Study notes: antibody side chains on a bacterial nucleotidyl transferase surface

How does an antibody hold a surface that is mostly greasy but edged with charge? The site has leucines, a valine, an isoleucine and tyrosines on its helices, strands and loops. Nonpolar side chains should suit that ground, since covering it releases water. But arginines and a glutamate stand close by, and an exposed strand offers backbone hydrogen bonds. A binder must therefore be greasy in the right places, and polar or charged in others.

The target is a polymerase nucleotidyl transferase domain-containing protein from Bacteria, and the binder is an antibody Fv. Structures and outcomes alike are computed: "stronger" and "weaker" reflect how the modelled interface is judged, not affinity measured in a laboratory.

Target sequence: MDGGVEVNVLSETIRKEIRPRLEKAFRGRFRGALLFGSEARNEAGEDSDLDLMVLLEAPVRLGRDLETIVRALYPLQLQVDRPIHALPVSSDAFEAGEYGIYRNARREGCYL

Starting binder, heavy chain (HC) and light chain (LC): VH: QVQLVQSGAEVKKPGASVKVSCKASGYTFIFYLMQWVRQAPGQGLEWMGEINPKNGNTEYTENFKDRVTMTRDTSTSTVYMELSSLRSEDTAVYYCARLEILSIVQLALFVWGQGTLVTVSS VL: DIQMTQSPSSLSASVGDRVTITCGASENVLDVLNWYQQKPGKAPKLLIYGASSLADGVPSRFSGSGSGTDFTLTISSLQPEDFATYYCQNVLRTPHTFGQGTKVEIK

Predicted starting complex, target first:
Amino acid sequence: MDGGVEVNVLSETIRKEIRPRLEKAFRGRFRGALLFGSEARNEAGEDSDLDLMVLLEAPVRLGRDLETIVRALYPLQLQVDRPIHALPVSSDAFEAGEYGIYRNARREGCYL
Amino acid sequence: QVQLVQSGAEVKKPGASVKVSCKASGYTFIFYLMQWVRQAPGQGLEWMGEINPKNGNTEYTENFKDRVTMTRDTSTSTVYMELSSLRSEDTAVYYCARLEILSIVQLALFVWGQGTLVTVSS
Amino acid sequence: DIQMTQSPSSLSASVGDRVTITCGASENVLDVLNWYQQKPGKAPKLLIYGASSLADGVPSRFSGSGSGTDFTLTISSLQPEDFATYYCQNVLRTPHTFGQGTKVEIK
Repeated sequence: MDGGVEVNVLSETIRKEIRPRLEKAFRGRFRGALLFGSEARNEAGEDSDLDLMVLLEAPVRLGRDLETIVRALYPLQLQVDRPIHALPVSSDAFEAGEYGIYRNARREGCYL
Repeated sequence: QVQLVQSGAEVKKPGASVKVSCKASGYTFIFYLMQWVRQAPGQGLEWMGEINPKNGNTEYTENFKDRVTMTRDTSTSTVYMELSSLRSEDTAVYYCARLEILSIVQLALFVWGQGTLVTVSS
Repeated sequence: DIQMTQSPSSLSASVGDRVTITCGASENVLDVLNWYQQKPGKAPKLLIYGASSLADGVPSRFSGSGSGTDFTLTISSLQPEDFATYYCQNVLRTPHTFGQGTKVEIK
């Protein structure tokens, strides 16, 4: 499998740089990050989004926490051809599986 | 065929309240923030606030936070914007719009309601 | 709050003209900025998102550029349907403030 190595290398590079940036930005609120959707299922096409959940200590304030994510990950977005799509999520709500997207991400996601 | 359909025009007196509805269809309601934007006659667009339909959390522009309340009913896929203590300068068209997040740097209001004219006159 | 200042407030132009509208932000908004077109009696219509990405169905004569605090919307060859009011919008930080608008009128 020759073409698959290039896709995996891109994912490993993204993994190595995403978590440290988020950890620095959120400090003690940071609880984890995972890829989900097509990238987590290894089904990503050439222009598939990179879908990311950012797990945080509550309360999550979507607007403010999204700005923090943007500032942390903007340099990476400049380096990759694929849109980064990030969702800040309460770690407690995620672990409880409050919504179907959380349950799917827990089942299929890749922790960074 | 994402659609946002707003309630009809309203005429109010100063000091009254108005509650505008915005019914969403064609998508999963709780996955997208809903924003409210108003436009006074002959004036520009003014961002009022947003609601997360998943949990009901809101954020308002400082000028409105003491008078505006945004709510939602997930069973009918409807958001509401209530503005109290109305003044003549609150005469405007009020829009709901769905925030679409395509990436960490690409956020936009692709789908807008048709607008609701609220007229405040003595 | 991040203030968005458009220039000019209005302009008159002829069909075929190149039109340039600027938007200045009071703080660095990266490239997290949108442009909208609005015709009388209608809701705004998204033209540009992420400072430079064309929304689906928007003609290629529209383009956006800039980052940080200075942004430009360009219409390379003005068409009759382009006479409207144009707004920039910060979407980095709430409130997602709009510029005051630029009215493009027929000369």

Binder residues carry HC or LC, and numbering runs sequentially along each chain. In the starting model, HC I104 reaches into a pocket formed by target V70, L73, Q77, I84 and A86, and pairs backbone to backbone with I84. HC L33 covers L62, HC V105 and LC L30 meet Y74, and LC R93 forms a salt bridge with E67. Each mutant below pairs two changes to the incumbent, the best design so far, so neither change can be credited alone.

Problem: The first mutant is HC I30L + HC I104F. I30, in CDR-H1, lies against target Y99; I104, in CDR-H3, fills the pocket just described. Can a leucine and a phenylalanine take over?

Solution: Predicted binding is far weaker, and the starting design remains the incumbent. The model finds no reliable placement for either new residue. Phenylalanine is as greasy as isoleucine but bulkier and flat, so size may be the difficulty at 104.

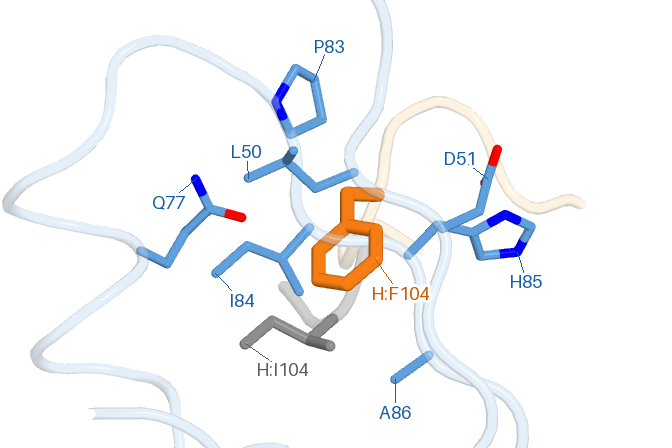
HC I104F laid onto the earlier design's pose, near target Q77, I84, H85 and A86, with the old side chain gray, the new one orange and target residues blue. Here and below, any dashes link polar atoms that lie close in one sampled model; the discussion ignores those that don't recur across predictions.

Problem: Next comes HC V105Y + LC N28Q. V105, in CDR-H3, sits against target Y74, while N28, in CDR-L1, only grazes R71. What follows from a large aromatic ring at one position and a longer amide at the other?

Solution: This mutant's predicted binding is weaker, so the incumbent stands. Neither residue can be placed with confidence. Tyrosine is much larger than valine and may crowd the space beside Y74.

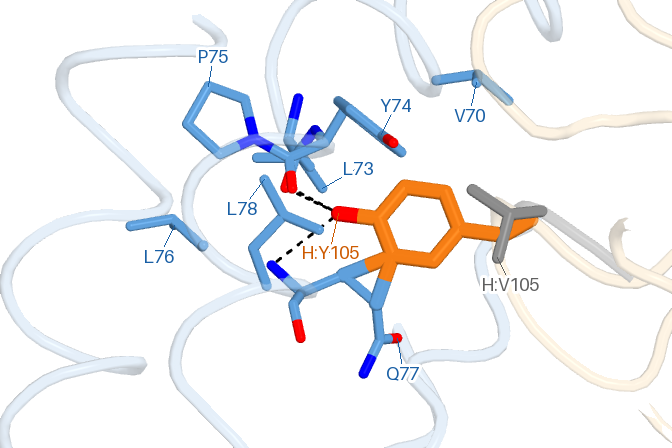
HC V105Y near target V70, L73, Y74, Q77 and L78.

Problem: Consider HC N52H + HC I104E. N52, in CDR-H2, makes marginal contact with target L62. I104 still occupies its pocket among V70, L73, Q77, I84 and A86. How does an acid fare there?

Solution: Far weaker predicted binding is the result, and neither change is kept. The model again gives no trustworthy position for either residue. Glutamate carries a charge into a largely nonpolar pocket, a likely cost.

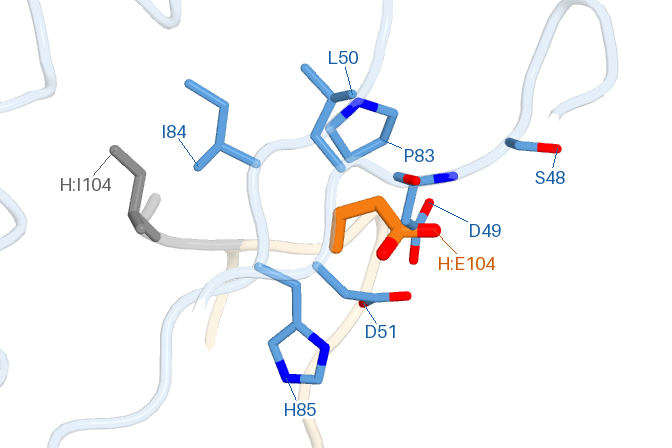
HC I104E laid onto the earlier design's pose, near target P83, I84 and H85.

Problem: Now take HC F31G + HC K54L. F31, in CDR-H1, has no steady contact with the target. K54, in CDR-H2, rests on target Y99 and hydrogen-bonds to it through its backbone. Is losing a ring and a positive charge helpful or harmful?

Solution: Predicted binding is far stronger, and G31 and L54 enter the incumbent. L54 still covers Y99, though the backbone hydrogen bond is gone; HC E50 now meets L62 and HC N55 joins at Y99. An uncharged, greasy leucine probably suits the tyrosine better than lysine does.

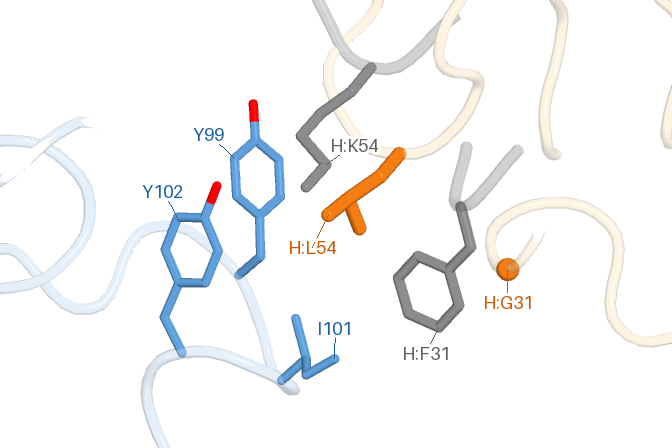
HC K54L and HC F31G near target Y99, I101 and Y102.

Problem: The next mutant is HC N55L + HC S103V. N55, in CDR-H2, touches target Y99, and S103, in CDR-H3, touches P83. Both changes swap a polar side chain for a nonpolar one. Does more grease help again?

Solution: No: predicted binding becomes far weaker, and N55 and S103 stay. Neither new side chain has a dependable position, so contacts cannot explain the loss. Added greasiness is evidently not enough in itself.

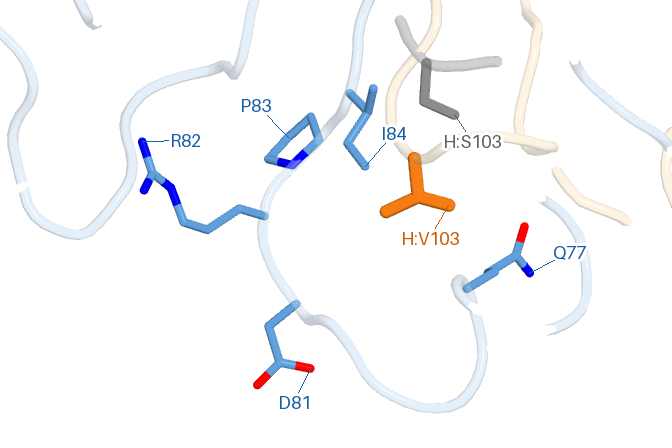
HC S103V near target Q77, P83 and I84.

Problem: HC N52D + HC L107R introduces two opposite charges. N52 grazes target L62, and L107, in CDR-H3, has no steady partner on the target. What might the charges do?

Solution: Here predicted binding is stronger, and D52 and R107 are carried forward. D52 still only skims L62, while R107 makes slight contact with L66 and V70. Such thin contacts do not account for the gain.

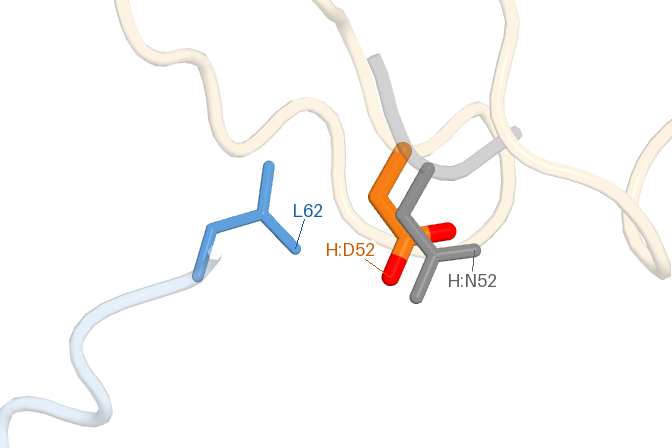
HC N52D near target L62.

Problem: Try HC I101Q + LC D31F. In the incumbent, HC I101 of CDR-H3 sits against target H85, and LC D31 of CDR-L1 sits against Y74. One change adds polarity and the other removes a charge. Which way does the balance fall?

Solution: The mutant is predicted to bind more strongly and becomes the incumbent, with Q101 and LC F31. Q101 lightly touches L66 and H85, LC F31 lies on L78, and HC R107 now settles on L66. Replacing an acid with a ring plausibly suits the nonpolar L78.

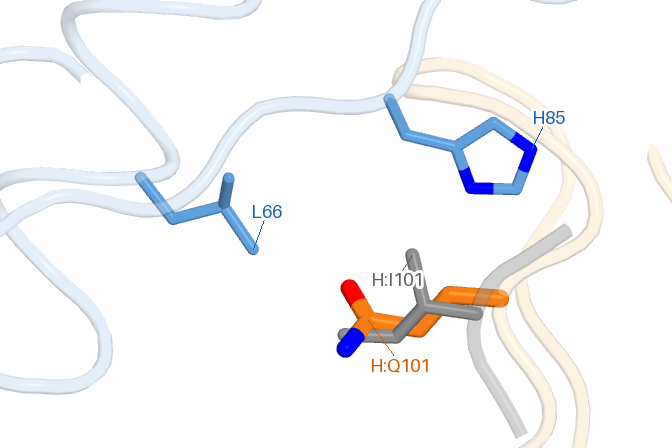
HC I101Q near target L66 and H85.

Problem: HC G31F + HC Y32T returns a phenylalanine to CDR-H1 and shortens its neighbor. Neither G31 nor Y32 has a steady target contact in the incumbent. Does a ring here find something to hold?

Solution: It does, yet predicted binding is about the same, and the incumbent is retained. F31 reaches F36, D51, H85, A86 and L87; HC I30 meets F36 and I101, and HC L54 also meets I101. T32 touches nothing steadily. The contacts do not show why so much added surface brings no gain.

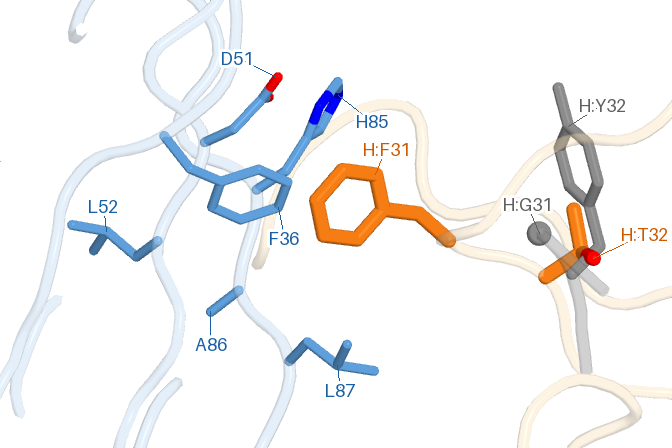
HC G31F and HC Y32T, with the old binder laid onto the new pose, near target F36, D51, H85, A86 and L87.

Problem: In HC D52R + HC I104K, both new residues are basic. D52 now rests on target L62. I104 contacts L73, Q77, I84 and H85, and keeps its backbone pairing with I84. Can the site accept two positive charges?

Solution: Predicted binding turns far weaker, so D52 and I104 remain. The model cannot settle where either residue goes. As with glutamate, a charged side chain at 104 probably sits poorly in a mostly nonpolar pocket.

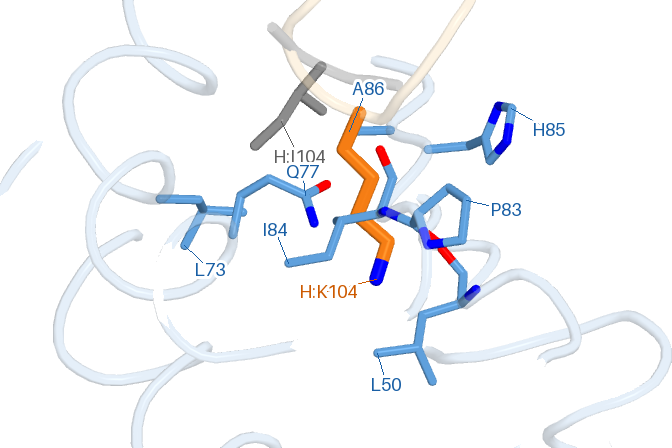
HC I104K laid onto the earlier design's pose, near target L73, Q77, I84 and H85.

Problem: HC G31F + HC Q101I brings back two side chains from the starting design. G31 has no steady contact; Q101 lightly touches target L66 and H85. Is the older pair as good in the newer setting?

Solution: It is not, for predicted binding is far weaker and the incumbent is unchanged. F31 finds no steady partner, I101 keeps only a faint touch on H85, and HC R107 lets go of L66. Since G31F came without a penalty beside Y32T, the loss of the polar glutamine is the likelier cause.

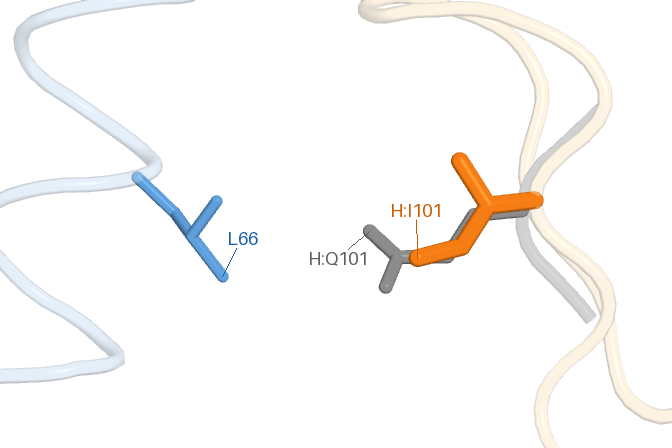
HC Q101I near target L66.

Problem: Consider HC D52A + LC L92Y. D52 rests on target L62, and LC L92, in CDR-L3, covers E67 and V70. One change removes a charge; the other adds a ring with a hydroxyl. Do the contacts survive?

Solution: They do, but predicted binding is far weaker, and the mutant is set aside. A52 still meets L62, and LC Y92 still meets E67 and V70. The contact pattern therefore does not explain the fall.

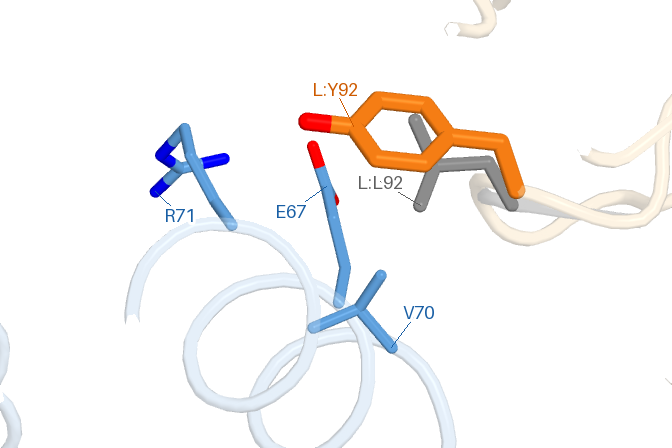
LC L92Y near target E67, V70 and R71.

Problem: HC G31F + HC V105I again puts a ring at 31, where the incumbent has no steady contact, and lengthens V105, which sits on target Y74. How much does one extra carbon matter at 105?

Solution: Predicted binding is about the same, and the incumbent holds its place. I105 shifts to Q77, F31 grazes I101, and HC L54 gains Y102, while LC F31 loses L78. Isoleucine is close to valine in size and greasiness, which fits the small effect.

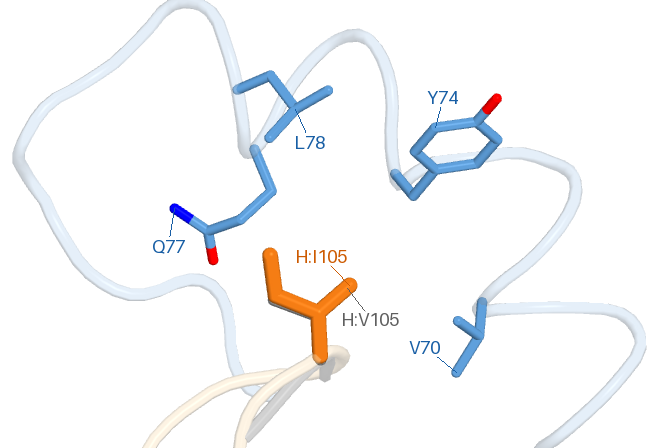
HC V105I near target V70, Y74, Q77 and L78.

Problem: The same HC V105I is now joined by LC V32L. HC V105 sits on target Y74, and LC V32, in CDR-L1, barely meets V70. Do two slightly larger aliphatic side chains improve the fit?

Solution: There is no clear difference in predicted binding, so neither change is adopted. I105 covers Y74 and Q77, and LC L32 lies more firmly on V70, but LC F31 again loses L78. Gains and losses may roughly cancel.

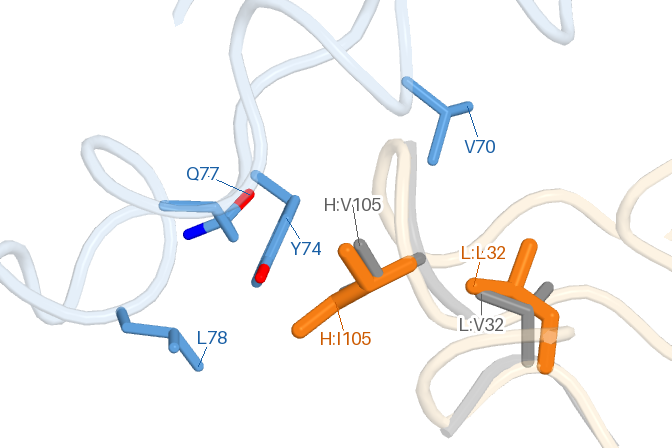
HC V105I and LC V32L near target V70, Y74, Q77 and L78.

Problem: HC G31F + LC F31M alters residue 31 in both chains. HC G31 has no steady contact, and LC F31 rests on target L78. Must the light-chain residue be aromatic?

Solution: Apparently not: predicted binding holds level, and the incumbent carries on. LC M31 moves to Y74, HC F31 brushes I101, HC L54 adds Y102 and HC V105 adds Q77, while HC I104 gives up H85. Methionine is also greasy, which may be why it serves.

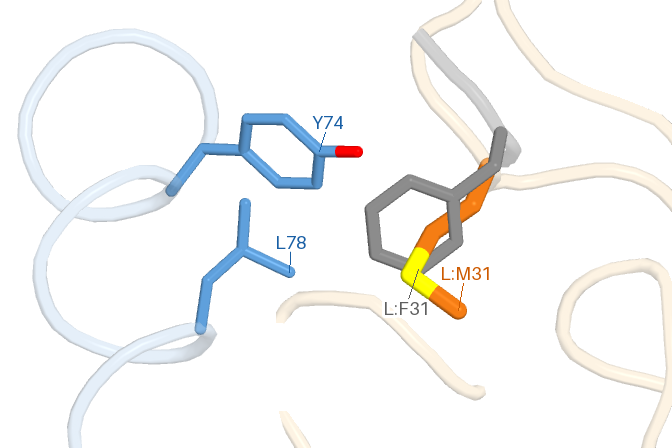
LC F31M near target Y74 and L78.

Problem: HC D52V + LC L30Y is the next mutant. D52 rests on target L62, and LC L30, in CDR-L1, rests on Y74. Tyrosine could add a hydrogen bond at the light-chain position. Is that worth having?

Solution: The bond forms, but predicted binding is far weaker and the incumbent stays. LC Y30 bonds to R71 and covers R71 and Y74, and V52 keeps L62. However, HC E50 loses L62 and HC R107 loses L66. Those lost contacts may contribute.

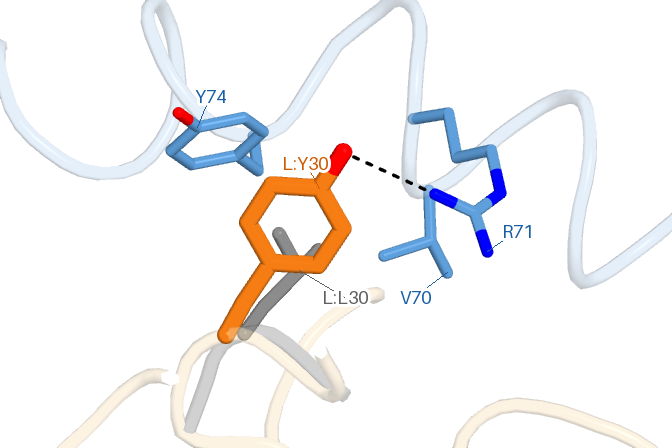
LC L30Y near target V70, R71 and Y74.

Problem: Take HC L54Y + LC T94H. L54 rests on target Y99, and LC T94, in CDR-L3, rests on G63. Both replacements are larger and can form hydrogen bonds. Does a richer polar network pay?

Solution: Predicted binding is far weaker, so L54 and T94 remain. Y54 bonds to E98 and still covers Y99; LC H94 covers G63 and E67 and bonds to E67. HC N57, T58 and E59 also gain polar contacts at V60 and R61. Yet E50 loses L62, N55 loses Y99, and E59 loses its bond to the backbone of G63. The new polar contacts may not repay those losses.

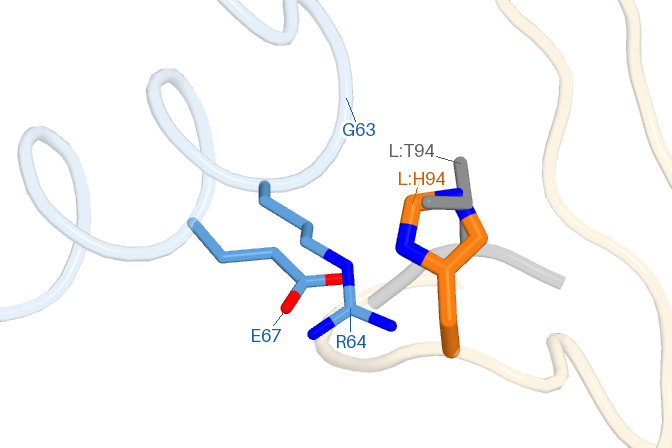
LC T94H near target G63, R64 and E67.

The overall best is the incumbent formed by HC I101Q + LC D31F, which also carries HC F31G, K54L, N52D and L107R. Its predicted binding is far stronger than the starting design's.

Final binder, heavy and light chains: VH: QVQLVQSGAEVKKPGASVKVSCKASGYTFIGYLMQWVRQAPGQGLEWMGEIDPLNGNTEYTENFKDRVTMTRDTSTSTVYMELSSLRSEDTAVYYCARLEQLSIVQRALFVWGQGTLVTVSS VL: DIQMTQSPSSLSASVGDRVTITCGASENVLFVLNWYQQKPGKAPKLLIYGASSLADGVPSRFSGSGSGTDFTLTISSLQPEDFATYYCQNVLRTPHTFGQGTKVEIK

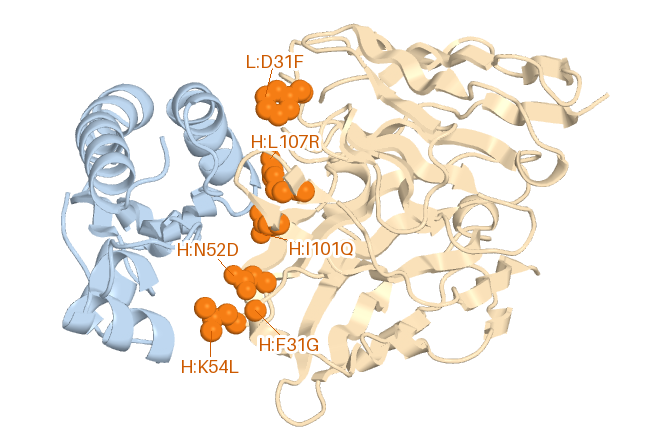
The whole final complex, target pale blue and binder pale orange, with the side chains that differ from the start as orange spheres.

What does this target want from a binder? The predictions favor isoleucine at HC 104, in the pocket of L73, Q77, I84 and H85; phenylalanine, glutamate and lysine all accompany far weaker results. At HC 105, facing Y74, valine or isoleucine serves, while tyrosine is doubtful. Leucine at HC 54 suits Y99 better than lysine or tyrosine appears to. Aspartate is favored at HC 52 beside L62, and glutamine at HC 101, though contacts explain neither well. HC N55 and S103, changed only together, seem best left polar. On the light chain, the predictions lean toward leucine at 30 and 92, a greasy residue at 31 and threonine at 94; R93, never varied, keeps its salt bridge with E67. Avoid charge in the 104 pocket, and do not assume that extra contacts bring a better prediction. Because changes always came in pairs, these remain leanings, firmest where several mutants agree, as at HC 104.